The target is a DUF3019 domain-containing protein from Paraglaciecola, and the sequence shown may be just one domain of it. The binder is an 84-residue helical minibinder.

Target sequence: MFFKRQLIGMFLLFYGVSLSSNAQQELIGESSLLVQPNKCVALNQGRDCFAKIMVSWRQSTENDYCLFVKVVERPPLLIKCWDSVNQAQWEYEFQSAMDGHFILMEKSSDKVLASATIQVSWLYKANTRKRRWRLF

Starting binder: DEIEEFLERLLRRMQSSGISVEITIDVVKRVHALMEFARENAGSEEGRRIARRRMRRLLRRVRRVLRNPEIIEMIRNFLEYVIQ

In silico complex, binder last:
């Protein structure tokens, strides 16, 4: 009984520490790229949403980095690169009818370093029958 | 549609000015409702008076929520155009 209680306590303590470290690493990876605002509203479903967003990122290493934006059903679009830096702030003119997934990568590799999302929503459904019939 | 084109410009302007999505939705929906009311009712002087009263109340609310005189003026100018 004494050994079982000690083993459970130590196991939970080690397991908890490991889980916390892994979770913090994942959050740090996500949090090293920030887009503000992270929401954009279009007037109607299917219309482009336009927003100026501030993109901010930080890495521990000075290197060459590129930022891409991925929208569903479109290829990733290269939008900015920086050389010999470890952080940047940059204003981006976002235009899309669908969510944007920003991806920070090293220029010399395909290693994804961080990601962030801007969510697109709309006020009204697309293409309503507001154009009523005309009998003329 | 002139109203839809304006609402697109308003949304774009508010979101480029760092205004929260919640405030943006509230303001745009209120402006839309008033513009549709004004378009439906501006054929009569009584309708125009009601629309102008509602415009003043809307702008007072918008001034409290936004600290952006350019956006407020943008809304006012187009509402006055619609009301005539």

The site combines target strand residues K39 to A42 and C49 to K52 with loop residues including L43, R47, L123, Y124, R129 and W133 to F136. All structures and binding changes here are a model's predictions, not observations. Each round changes the template, the best binder so far, and is compared with it.

What happens in round 1, with R to I at position 12 and Q to F at position 15, both in helix 1?

Result: Predicted affinity decreases sharply, and the template stays. Binder R12 lies against target F50, while binder Q15 touches target C40 and V41 and hydrogen-bonds to the V41 backbone. Phenylalanine cannot make that bond, but the variant has no reliable pose to show which change matters.

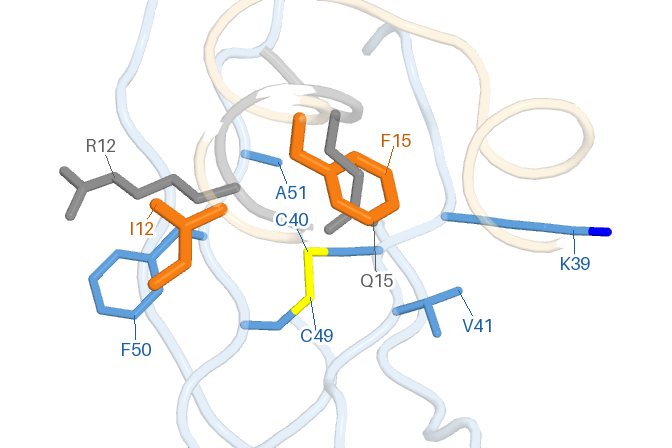
Q to F at 15 and R to I at 12 near target C40, V41 and F50, with old side chains gray, new ones orange and target residues blue. Only one of the repeated predictions is pictured each time, with dashes for its possible hydrogen bonds; the text follows the consensus of the predictions, so the two can differ.

Round 2 puts E to R at position 36, in helix 2. What does reversing the charge do?

Result: Predicted binding is essentially unchanged, so E36 stays. Its salt bridge to target K130 is lost and arginine finds no lasting partner, suggesting that the bridge contributes little.

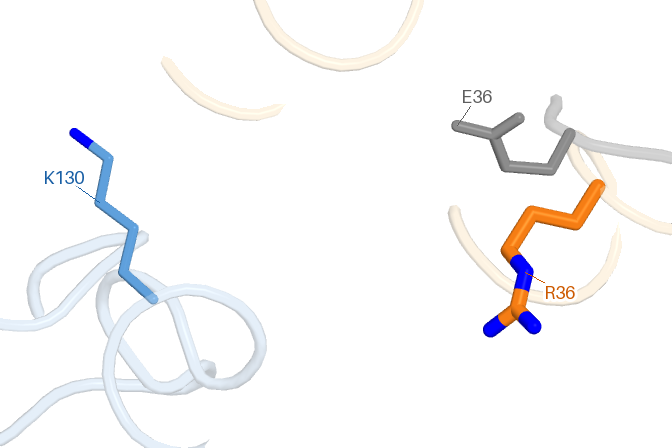
E to R at 36, with target K130.

How does round 3 fare, with L to F at position 7 in helix 1?

Result: It scores about level with the template and is set aside. Phenylalanine keeps leucine's contact with target L43 and also reaches F136. The pose shifts and binder E22 pairs with target K39, without a net predicted gain.

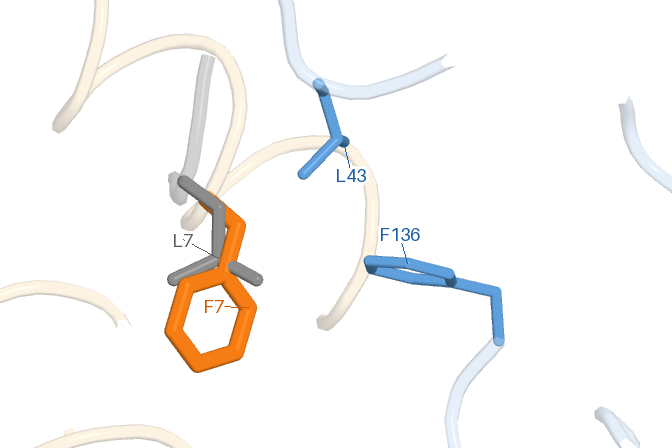
L to F at 7, with target L43 and F136.

What follows in round 4 from R to M at position 39 and E to D at position 40, in helix 2?

Result: Predicted affinity increases, and both changes enter the template. Neither old residue holds a steady target contact. Now binder M39 rests on target W133, and binder D40 forms a salt bridge with target R132. Binder I3 and H32 also reach W133. A nonpolar methionine plausibly suits this aromatic, positively charged stretch better than arginine, though the changes are not tested separately.

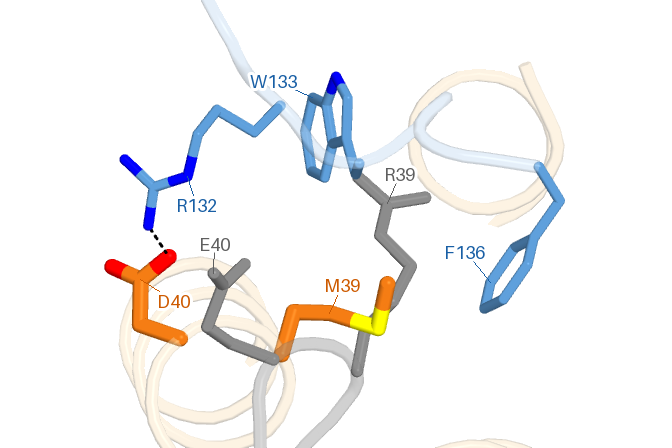
R to M at 39 and E to D at 40, with target R132, W133 and F136.

And round 5, with Q to E at position 15 and D to Q at position 40?

Result: The pair is predicted to bind far worse and is dropped, with no dependable pose. Glutamate has glutamine's shape but lacks the amide hydrogens that can bond to the backbone of target V41. Glutamine at binder position 40 also gives up the charge that pairs with target R132. Either loss could contribute.

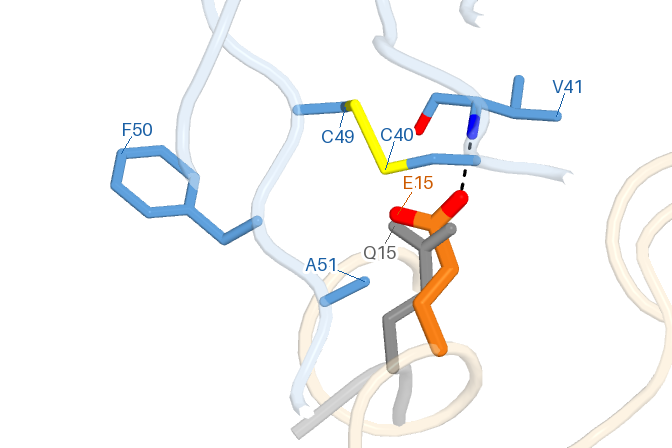
Q to E at 15, with target C40, V41, F50 and A51.

Round 6 tries I to V at position 25 and H to F at position 32, in helix 2. What is the effect?

Result: Predicted affinity holds about steady, and neither change is kept. The smaller valine still touches target V41 and L123. Phenylalanine loses histidine's hydrogen bond to target Y124 but lies against Y124, R132 and W133, so packing may make up for the bond.

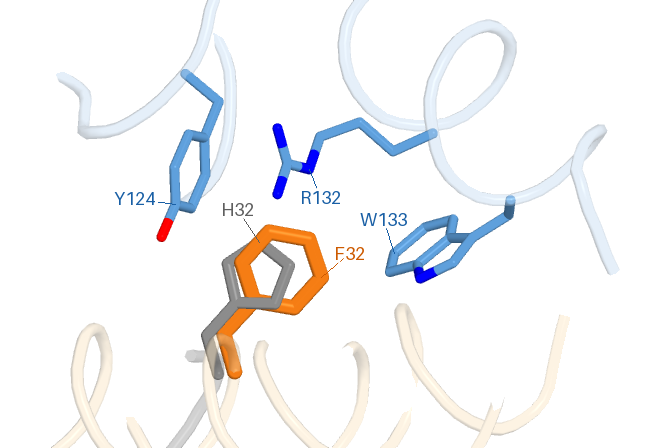
H to F at 32, with target Y124, R132 and W133.

What about round 7, with E to F at position 4 and R to D at position 12, in helix 1?

Result: Predicted binding is about unchanged, and the template stands. Binder F4 trades the salt bridge to target R47 for contacts with Y124, T128 and R129, while staying on L43. Binder D12 still touches target F50. Arginine therefore looks dispensable here, which points suspicion in round 1 toward position 15.

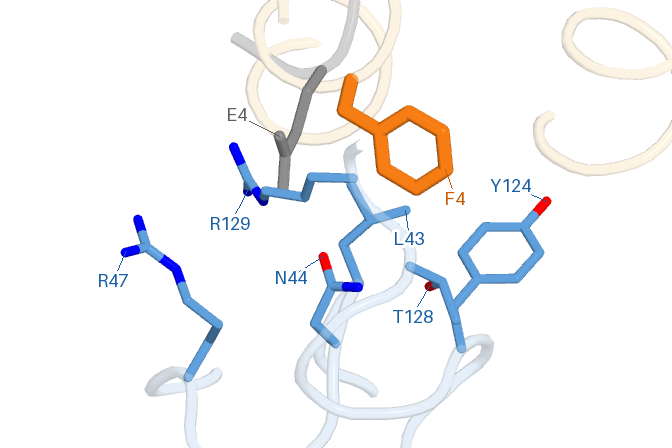
E to F at 4, with target L43, R47, Y124, T128 and R129.

How does V to M at position 21, in helix 2, do in round 8?

Result: It is predicted to weaken binding, so valine stays. Both side chains touch target K39 and V41, but with methionine, binder Q15 loses contact with target A51. The longer chain may disturb the fit along the strands.

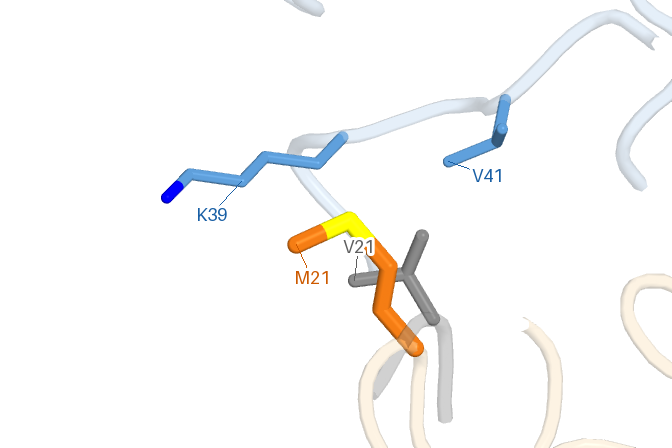
V to M at 21, with target K39 and V41.

In round 9, what comes of D to E at position 1, the binder's opening loop residue?

Result: The variant scores about the same and is not adopted. Aspartate only grazes target W133, and glutamate makes no lasting contact, as expected of a position at the fringe.

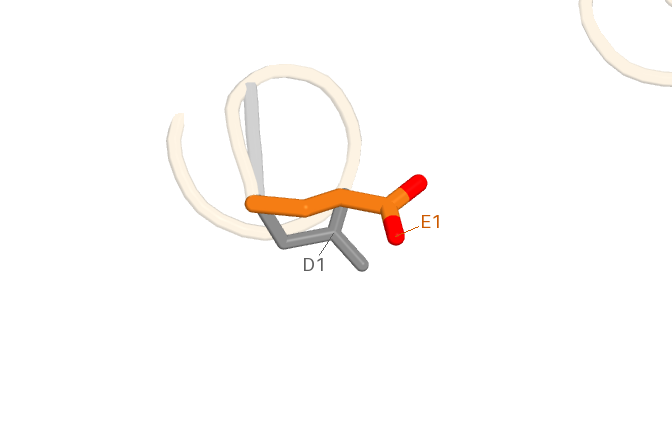
D to E at 1, with the old binder laid onto the new pose and no target residue near enough to draw.

Round 10 combines E to Q at position 4 with L to Y at position 11, in helix 1. How does it compare?

Result: Predicted binding is greatly reduced, the pose is uncertain, and the pair is discarded. In the template, binder E4 pairs with target R47, and binder L11 sits against target L43 and L123. Since round 7 tolerates losing that salt bridge, the likelier cause is a bulky, polar-tipped tyrosine among these leucines.

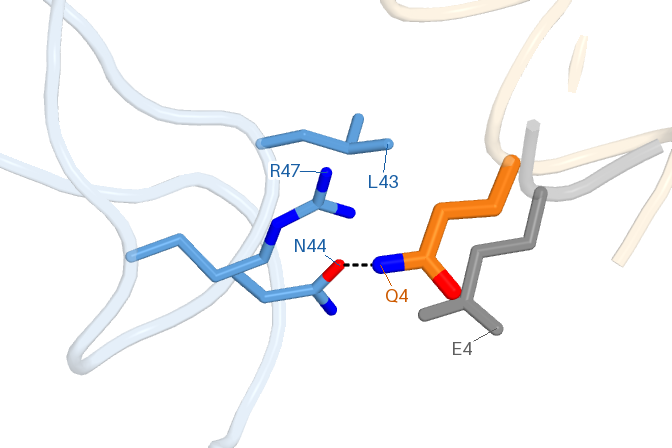
E to Q at 4, with target L43, N44 and R47.

What does round 11 give, with Q to S at position 15 and E to D at position 22, in helices 1 and 2?

Result: It scores far below the template, which stays. No trustworthy pose emerges. Binder E22 only brushes target K39, so suspicion falls on serine, probably too short to reproduce glutamine's packing and its bond to target V41.

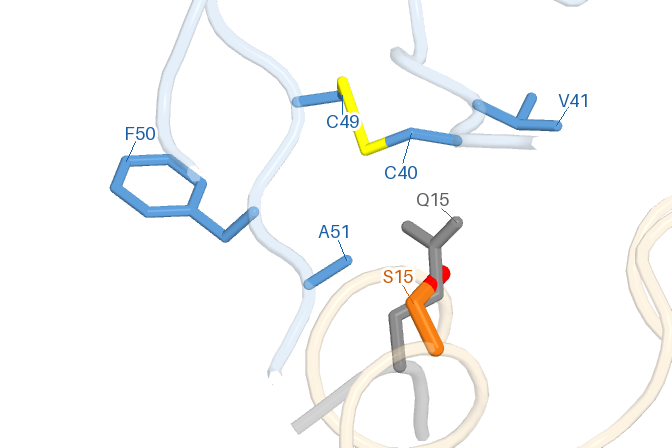
Q to S at 15, with target C40, V41, F50 and A51.

Round 12 pairs S to T at position 16, in helix 1, with H to F at position 32. What happens?

Result: Predicted affinity increases greatly, and this becomes the template. Where serine hardly reaches target K52, binder T16 packs against target F50 and A51 and makes a backbone hydrogen bond with K52. Binder F32 lies on target Y124 and R129, without histidine's hydrogen bond. Threonine's extra methyl may improve the fit against the strand. F32 brings no gain in round 6, which hints at T16, but neither change is tested alone.

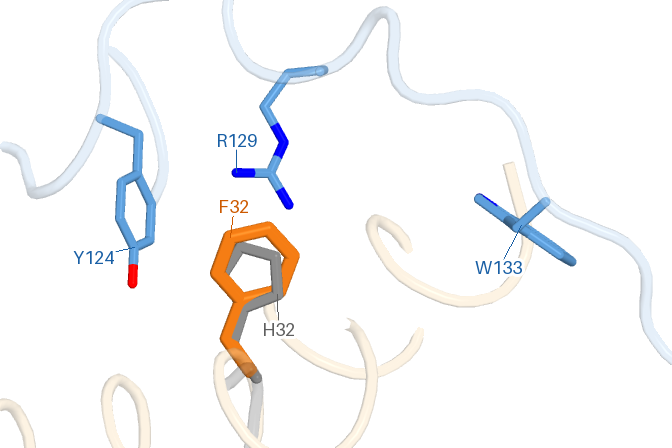
H to F at 32, with target Y124, R129 and W133.

How does round 13 turn out, with A to M at position 42, in a loop, and I to R at position 83, in helix 4?

Result: Predicted binding is about unchanged, and both are left behind. Binder M42 reaches target L135, which alanine does not, while position 83 has no steady target contact either way. The added peripheral contact apparently counts for little.

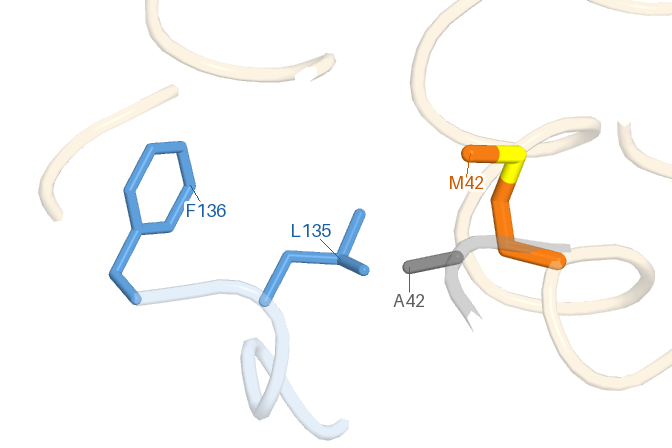
A to M at 42, with target L135 and F136.

What does E to D at position 4 do in round 14?

Result: It scores level with the template, so E4 stays. The shorter aspartate keeps touching target L43 but loses the salt bridge to R47, again suggesting that this bridge is optional.

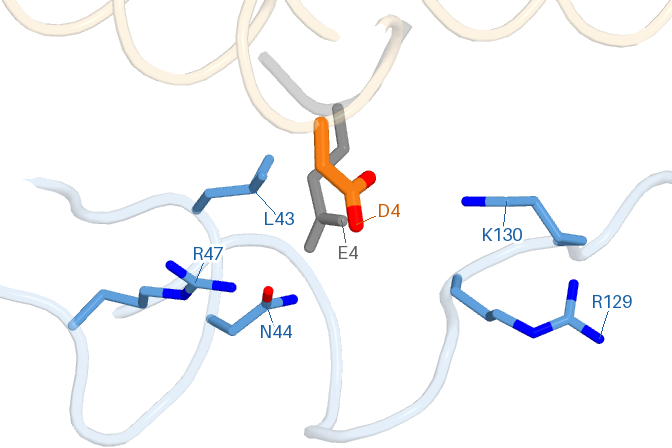
E to D at 4, with target L43, R47 and R129.

And E to D at position 8, one helical turn along, in round 15?

Result: Predicted binding is improved, and D8 joins the template. Both acids pack against target R47 and form a salt bridge with it, so the contacts do not explain the gain. The shorter chain may hold the pair with less loss of flexibility.

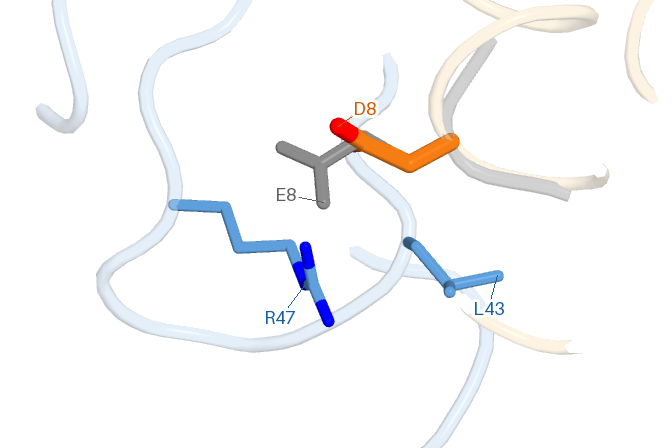
E to D at 8, with target L43 and R47.

Round 16 makes L to M at position 7 and Q to L at position 15. What is the outcome?

Result: The pair is predicted to weaken binding sharply and is not kept. Binder M7 still touches target L43. Binder L15 retains only target V41, losing glutamine's contacts with C40 and A51 and the hydrogen bonds to V41 and K52. Binder E4 and L11 also slip off target L43, and binder T16 off target A51. Losing the amide probably loosens helix 1, though M7 may contribute.

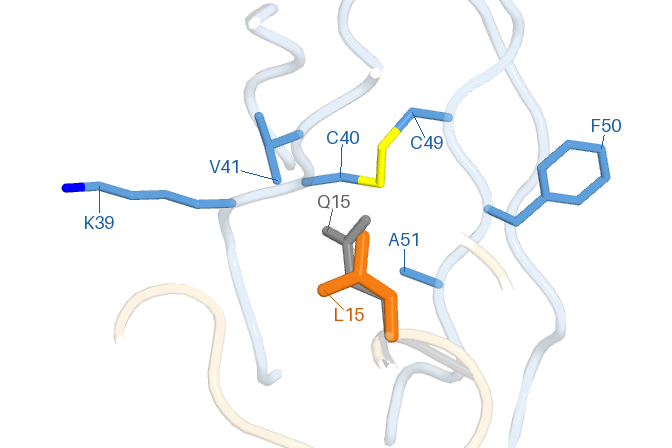
Q to L at 15, with target C40, V41, F50 and A51.

The best design overall comes from round 15. It carries D8, T16, F32, M39 and D40, has a confidently modelled interface, and is predicted to bind far better than the start.

Final binder: DEIEEFLDRLLRRMQTSGISVEITIDVVKRVFALMEFAMDNAGSEEGRRIARRRMRRLLRRVRRVLRNPEIIEMIRNFLEYVIQ

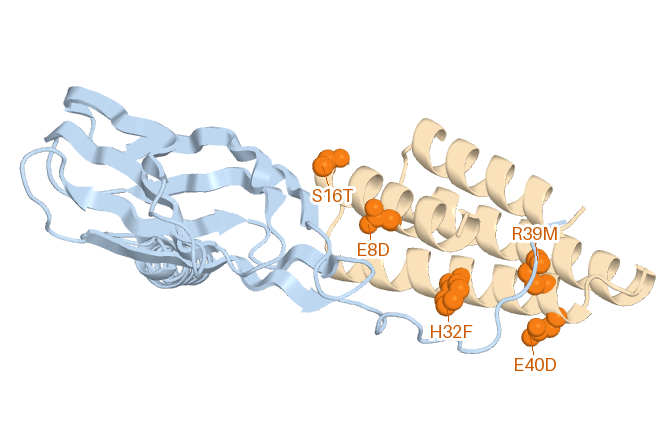
The final complex, with the target pale blue, the binder pale orange and side chains that differ from the start as orange spheres.

What does this target want from a binder?

Along the strands, the predictions favor glutamine at binder position 15, bonded to the backbone of target V41, with threonine at 16 against target F50 and A51. Every variant replacing Q15 scores far lower, although each carries a second change. Around target V41, L43 and L123, they favor aliphatic side chains: binder L7, L11, V21, I25 and V28. Toward the loops, they favor aspartate at 8 for target R47, phenylalanine at 32 for target Y124 and W133, and methionine at 39 for target W133 and L135. D40 arrives with M39 but makes no steady contact in the final model.

The predictions argue against replacing Q15, against methionine at 21 and probably against tyrosine at 11. Binder positions 1, 4, 36, 42 and 83 appear tolerant, and an extra contact at the edge does not by itself promise better predicted binding.